The starting design, a 78-residue minibinder, lay with its first and third helices against the MI domain of rat programmed cell death protein 4. Helix 1 made a largely polar contact, while helix 3 presented a mostly hydrophobic face.

Target sequence: AFEKTLTPIIQEYFEHGDTNEVAEMLRDLNLGEMKSGVPVLAVSLALEGKASHREMTSKLLSDLCGTVMSTNDVEKSFDKLLKDLPELALDTPRAPQLVGQFIARAVGDGILCNTYIDSYKG

Starting binder sequence: SLSEEEIDELVEELKEKALDEIIKNPGDEKKHREIWENFKKEVKEKFGLEVKMTFEEFVKMAEQVAIVLELVDRKLNQ

In silico complex, binder last:
């Protein structure tokens, strides 16, 4: 249900680039503890898509953090992505490089602590 | 002619490839600078665009990616 509800929202975002519309839809869904699943799904969809979709995903995360989700939600999202990375790499061989780029961008945007990756204990 | 969206896609592809090349040449600052300058030159010559990210930011990004790759190698080789 979570993926079926959110996948169309993220795919529409890739077509139109409206981060405020995504934030509005997420507020209406009232996701609670499921919020950290949104960056996981968005990154996962972008891994098999275009490079421009990956950039749009980084912009989305930056805009959502501080409005719809907290830095703690973003950290939980990246914890899950790193845990899942061996499986993601089966479908997308460059997934480690691409997830690393997402993390580096998030640190540069200030939505992840600059010590996040050093602190990660998988 | 290329649309704005197609140009954005190609520029992002070039950026990702340049990061990969830096990661493949660890510790070689001269090679990193060369890769960065070639990336900037290609973007400007092909699309008339200036790359906004600095060399220092680019290398920092590559370093973070390299750390993630090391973590993955440990998990995949367990």
């Amino acid at each position: 249900a979570f993926e079926k509800t959110l996948t169309p929202i993220i795919q529409e975002y890739f077509e139109h680039g409206d981060t405020n519309e995504v934030a509005e839809m997420l507020r209406d869904l009232n996701l609670g503890e499921m919020k950290s699943g949104v960056p996981v799904l968005a990154v996962s969809l972008a891994l098999e898509g275009k490079a421009s979709h990956r950039e749009m995903t980084s912009k989305l995360l930056s805009d959502l953090c501080g409005t719809v989700m907290s830095t703690n939600d973003v950290e939980k999202s990246f914890d899950k992505l790193l845990k899942d990375l061996p499986e993601l790499a089966l479908d997308t061989p460059r997934a480690p490089q691409l997830v690393g780029q997402f993390i580096a961008r998030a640190v540069g945007d200030g939505i992840l602590c600059n010590t996040y990756i050093d602190s990660y204990k998988g | 002619s290329l649309s704005e969206e197609e140009i954005d896609e190609l520029v992002e592809e070039l950026k990702e490839k340049a990061l990969d090349e830096i990661i493949k040449n660890p510790g070689d600052e001269k090679k990193h600078r060369e890769i960065w300058e070639n990336f900037k030159k290609e973007v400007k010559e092909k699309f008339g665009l200036e790359v906004k990210m600095t060399f220092e930011e680019f290398v920092k990004m590559a370093e973070q990616v390299a750390i993630v790759l090391e973590l993955v190698d440990r998990k995949l080789n367990q």

On helix 1, binder Glu9 hydrogen-bonded to target Ala51 and Ser52, and Lys15, Glu16 and Asp20 formed salt bridges across target Glu55, Arg54 and Arg94. On helix 3, Val65 and Val68 covered target Gly100, and Val72 rested against target Leu85 and Pro96. All structures and effects on binding described here were computed rather than measured, and may be mistaken.

In trial 1, p.Glu12His/p.Asp20Trp was predicted to improve binding slightly. Binder Glu12 had sat near the like charge of target Glu55, whereas histidine lay against Ala51, Ser52 and Glu55, presumably without that repulsion. Trp20 traded the salt bridge to target Arg94 for contact with Gln97. The two effects could not be separated, and the pair became the baseline, the design on which subsequent replacements were made and judged.

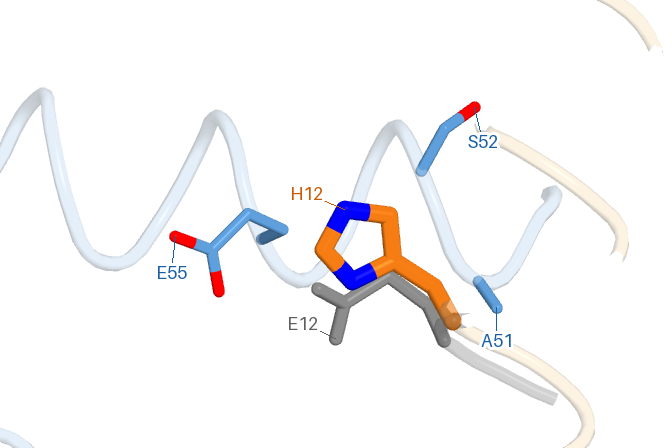
The p.Glu12His replacement, with the old side chain in gray, the new one in orange, and target Ala51, Ser52 and Glu55 in blue. These views use one predicted model apiece and draw its polar contacts as dashes; the text goes by what most predictions agree on, which may be fewer bonds.

With p.Glu16Asp/p.Trp20Asp in trial 2, predicted affinity rose sharply. The shorter acid at binder position 16 left target Ala51 and Arg54 and hydrogen-bonded to Gln101, while the restored Asp20 recovered its salt bridge to Arg94. Binder Lys15 and Met61 also engaged Gln101, although Glu9 let go of target Ser52. A better fit around Gln101 and Arg94 is a plausible explanation, and both replacements were carried forward.

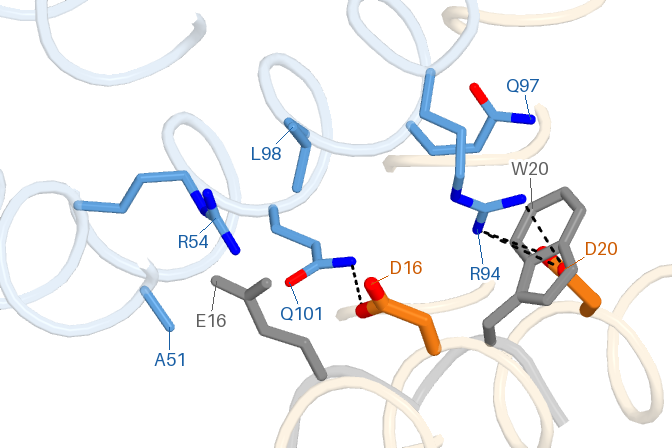
The p.Glu16Asp/p.Trp20Asp replacements, with target Ala51, Arg54, Arg94, Gln97, Leu98 and Gln101.

Trial 3, p.Lys52Pro/p.Arg74Asn, was predicted to be deleterious. Binder Arg74 had hydrogen-bonded to the backbone of target Tyr120, but the shorter asparagine only grazed Gly122. Binder position 52 lay in a loop and made no lasting target contact in either form. The lost bond may have been responsible, or proline may have strained the loop, and neither replacement was kept.

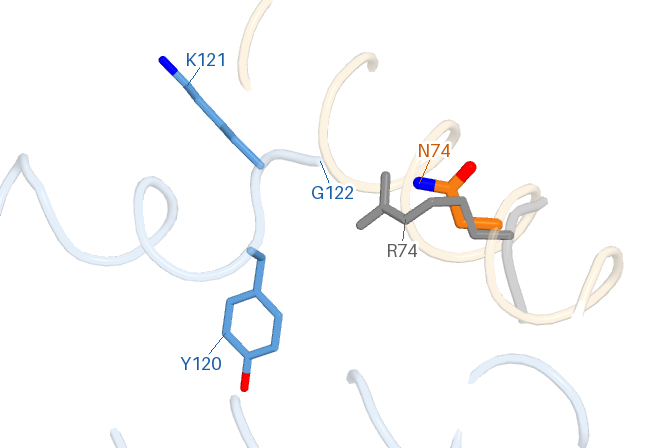
The p.Arg74Asn replacement beside target Tyr120, Lys121 and Gly122.

Trial 4 introduced p.Asp16Gln/p.Met61Gln, and predicted affinity fell steeply. Binder Asp16 had bonded to target Gln101, and Met61 had lain against Gln101 and Ala104. The variant could not be placed reliably on the target, so its new contacts were unknown. Disturbing both helices where they met Gln101 may have been too much, and the baseline stood.

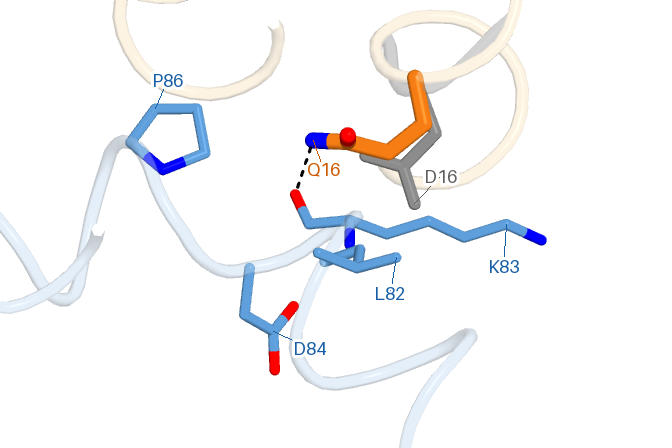
The p.Asp16Gln replacement, with the old binder overlaid on the new pose near target Leu82, Lys83, Asp84 and Pro86.

In trial 5, p.Asp16Trp/p.Val72Ile was predicted to impair binding severely, and again no dependable binding mode emerged. Isoleucine was a modest enlargement of the valine touching target Leu85 and Pro96, whereas tryptophan put a bulky ring in place of a small partner of Gln101. That made binder position 16 the likelier cause, though it was not tested alone. The pair was dropped.

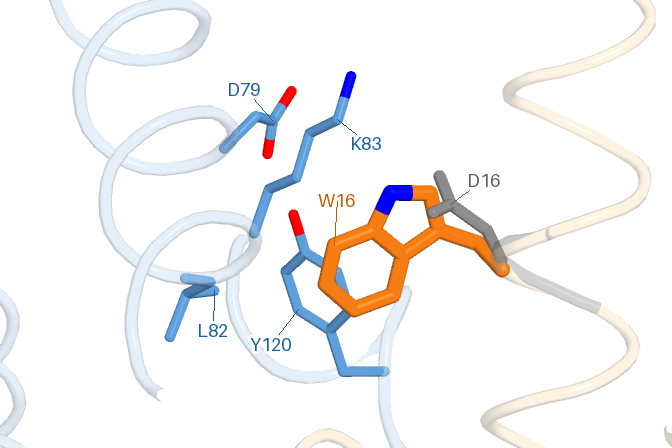
The p.Asp16Trp replacement, with the old binder superposed on the new pose and target Asp79, Leu82, Lys83 and Tyr120 drawn.

For p.Glu9Leu/p.His12Tyr, trial 6, predicted affinity fell. Binder Leu9 still touched target Ala51 but could not supply the glutamate's hydrogen bond to its backbone, and Tyr12 lay on Arg54 and Leu98 instead of Ala51. Binder Glu5 gained hydrogen bonds to target Ala51 and Ser52 while losing its salt bridge to Lys50. This rearrangement apparently cost more than it returned, and it was not retained.

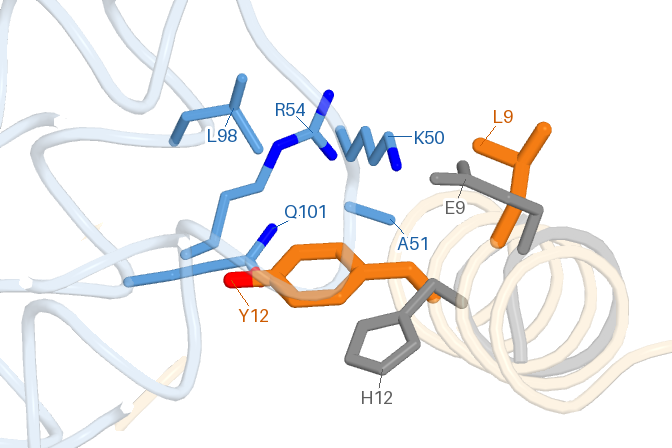
The p.Glu9Leu/p.His12Tyr replacements among target Lys50, Ala51, Arg54, Leu98 and Gln101.

The p.Asp8Met/p.Glu9Asp pair of trial 7 was predicted to be neutral. Binder Met8 exchanged a hydrogen bond to the backbone of target Ser52 for packing against Ala51, Ser52 and Glu55, while Asp9 preserved the bond to the Ala51 backbone. Set beside Leu9, this suggested that an acid of either length could serve at position 9. The baseline was unchanged.

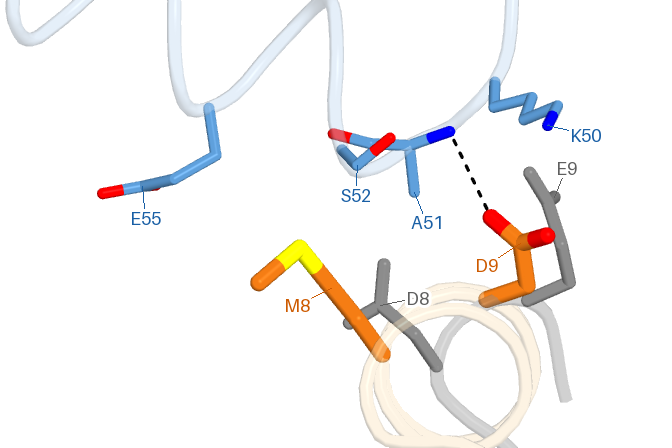
The p.Asp8Met/p.Glu9Asp replacements, with target Lys50, Ala51, Ser52 and Glu55.

Trial 8 combined p.Asp8Met/p.Val65Leu and was predicted to be strongly deleterious, leaving the binder's position on the target uncertain. Because Met8 had just been tolerated, suspicion fell on Leu65. Binder Val65 had fitted against target Gln97, Gly100 and Gln101, and since glycine lets a neighboring helix approach closely, there was probably little room for a longer side chain. The variant was set aside.

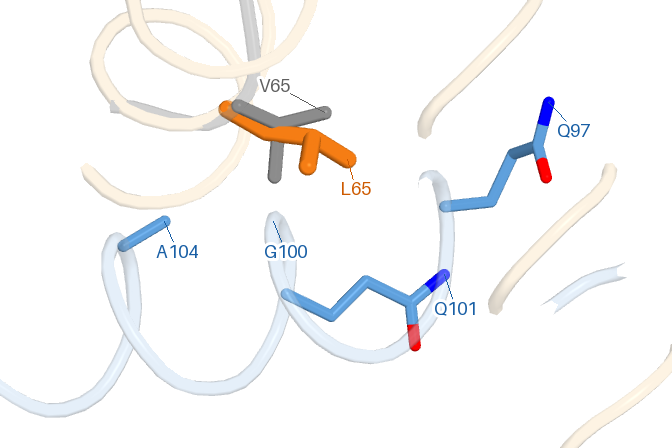
The p.Val65Leu replacement, with the old binder laid over the new pose by target Gln97, Gly100, Gln101 and Ala104.

In trial 9, p.Glu5Asp/p.Gln64Leu left predicted affinity about level. Binder Asp5 maintained the salt bridge to target Lys50, and Leu64 added Ile103 to the glutamine's contacts with Ala104 and Ile117. Nearby, binder Val65 lost contact with target Gln101 and Leu69 with Gln97, which may have offset the added hydrophobic packing. The pair was not adopted.

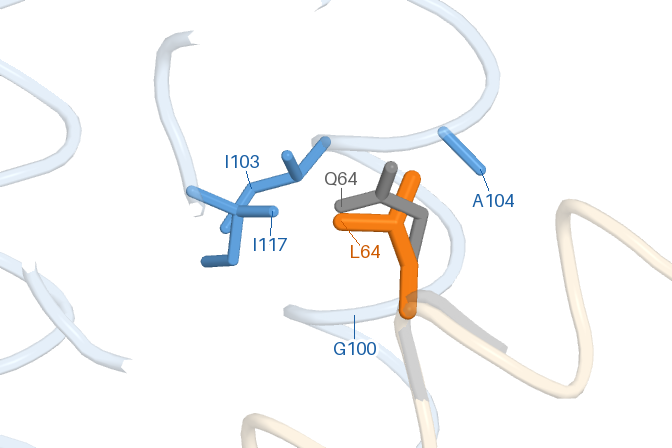
The p.Gln64Leu replacement near target Gly100, Ile103, Ala104 and Ile117.

Trial 10, p.Glu5Asp/p.Val72Tyr, was predicted to be slightly beneficial. Binder Asp5 held target Lys50 much as glutamate had. Tyr72 retained the valine's contacts with target Leu85 and Pro96 and extended to Pro86 and Ala89. Aromatic rings stack well against prolines, so the wider coverage was a reasonable explanation for the small gain. Both replacements entered the baseline.

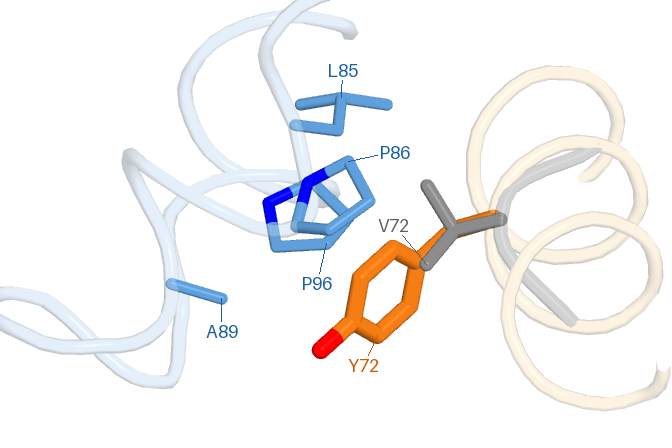
The p.Val72Tyr replacement, with target Leu85, Pro86, Ala89 and Pro96.

With p.His12Glu/p.Ile67Thr in trial 11, predicted affinity hardly moved. Binder Glu12 stayed on target Ala51 and now formed a salt bridge to Arg54, so an acid here was not necessarily a liability. Thr67 kept the isoleucine's contacts with target Ile117 and Lys121 and added Tyr120, suggesting that this site could accept some polarity. The baseline remained as it was.

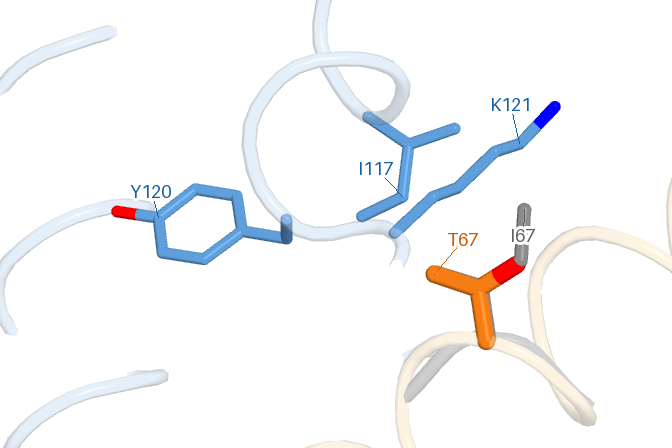
The p.Ile67Thr replacement alongside target Ile117, Tyr120 and Lys121.

Trial 12 tested p.Lys15Thr/p.Val68Met, which was predicted to impair binding greatly. Binder Thr15 lost the lysine's hydrogen bond to target Gln101 and found no stable partner. Met68 still touched target Leu82 and Gly100 but no longer Pro96. Either the missing bond or a long side chain crowding Gly100 could have accounted for the result, and the pair was rejected.

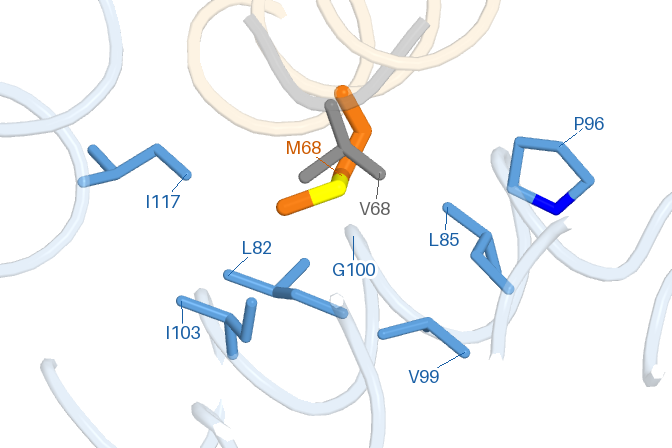
The p.Val68Met replacement amid target residues including Leu82, Pro96, Gly100 and Ile103.

In trial 13, p.His12Glu/p.Tyr72Ser was predicted to be neutral. Of the target patch that tyrosine had covered, binder Ser72 reached only Pro96. Glu12 formed salt bridges to target Arg54 and Arg94, while binder Asp20 lost its own to Arg94. The new charge pairs may have compensated for the missing ring, or the ring may have contributed little. His12 and Tyr72 stayed in the baseline.

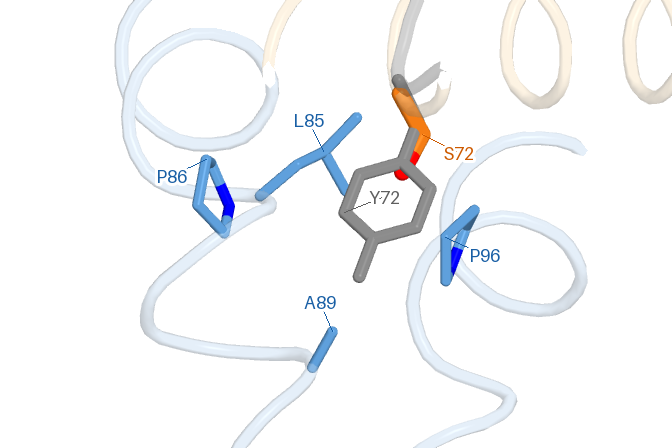
The p.Tyr72Ser replacement, with target Leu85, Pro86, Ala89 and Pro96.

On p.Leu19Gln/p.Val65His, in trial 14, predicted affinity fell a long way, and no trustworthy arrangement of the complex was found. Binder Leu19 and Val65 had both leaned on target Gln101, with the valine also covering Gln97 and Gly100. As with Leu65, a larger residue there may not have fitted, although making position 19 polar could have contributed. Neither was carried forward.

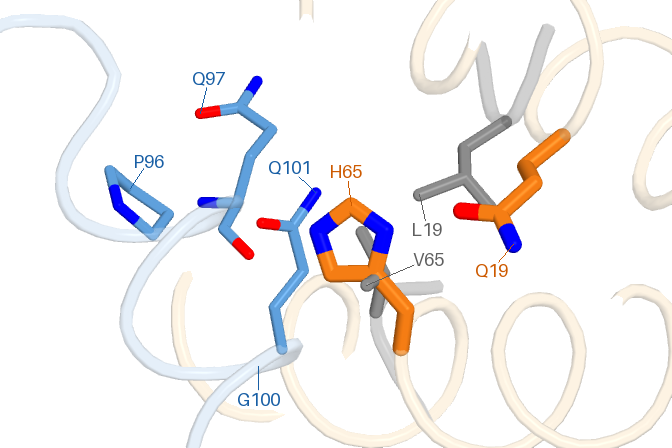
The p.Leu19Gln/p.Val65His replacements near target Pro96, Gln97, Gly100 and Gln101.

Trial 15, p.Asp8Val/p.Lys15Thr, made no appreciable difference to predicted affinity. Binder Val8 lay against target Ala51 and Ser52 in place of the aspartate's backbone hydrogen bond, and Thr15 again gave up the bond to Gln101. That this loss was tolerated pointed to Met68 as the likelier problem in trial 12. The baseline was retained.

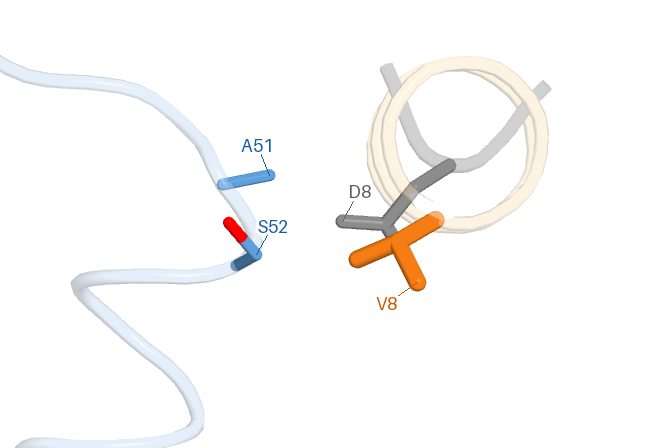
The p.Asp8Val replacement beside target Ala51 and Ser52.

In trial 16, p.His12Leu/p.Arg74Thr was predicted to be deleterious. Binder Leu12 touched target Arg54 as well as Ala51, but binder Asp8, Glu9 and Lys15 lost their hydrogen bonds to the target. Thr74 no longer reached the backbone of target Tyr120. This echoed trial 3 and suggested a role for Arg74, although it was never replaced alone. The pair was discarded.

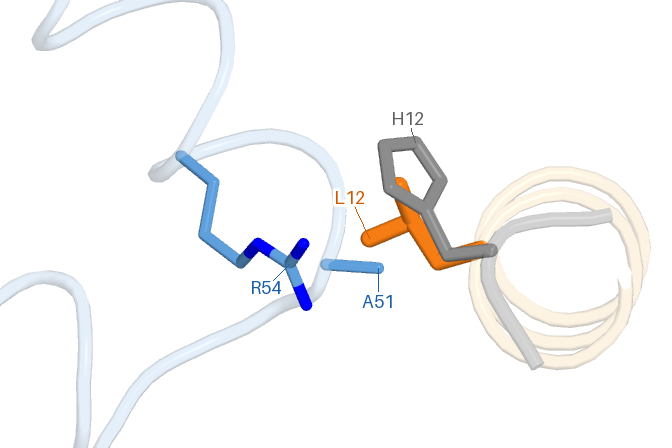
The p.His12Leu replacement, with target Ala51 and Arg54.

The best design overall was that of trial 10, which differed from the start by p.Glu5Asp/p.Glu12His/p.Glu16Asp/p.Val72Tyr. Its predicted affinity was far higher than that of the starting design, and its interface was modelled with confidence.

Final binder sequence: SLSEDEIDELVHELKDKALDEIIKNPGDEKKHREIWENFKKEVKEKFGLEVKMTFEEFVKMAEQVAIVLELYDRKLNQ

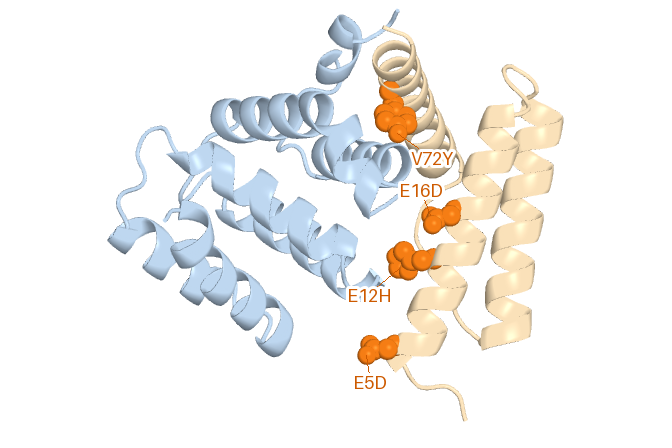
The whole final complex, with the target in pale blue, the binder in pale orange and the side chains that differ from the start as orange spheres.

Against this target, the predictions favored a polar helix 1 paired with a closely fitting, largely hydrophobic helix 3. On helix 1, that meant a short acid at binder position 16 for target Gln101, with Leu19 alongside, and acids at positions 5, 9 and 20 for target Lys50, the Ala51 backbone and Arg94, respectively. On helix 3, it meant compact valines at 65 and 68 over target Gly100, methionine at 61 against Gln101 and Ala104, and arginine at 74 reaching the Tyr120 backbone. Tyrosine at 72 offered at most a small advantage on the proline-lined patch.

Binder positions 8, 15, 64 and 67 appeared more permissive, and position 12 accepted histidine or glutamate. With the caution that every replacement was tested in a pair, the predictions argued most strongly against enlarging 65 or 68 and against glutamine or tryptophan at 16, and more moderately against shortening Arg74 or placing hydrophobic side chains at 9 and 12.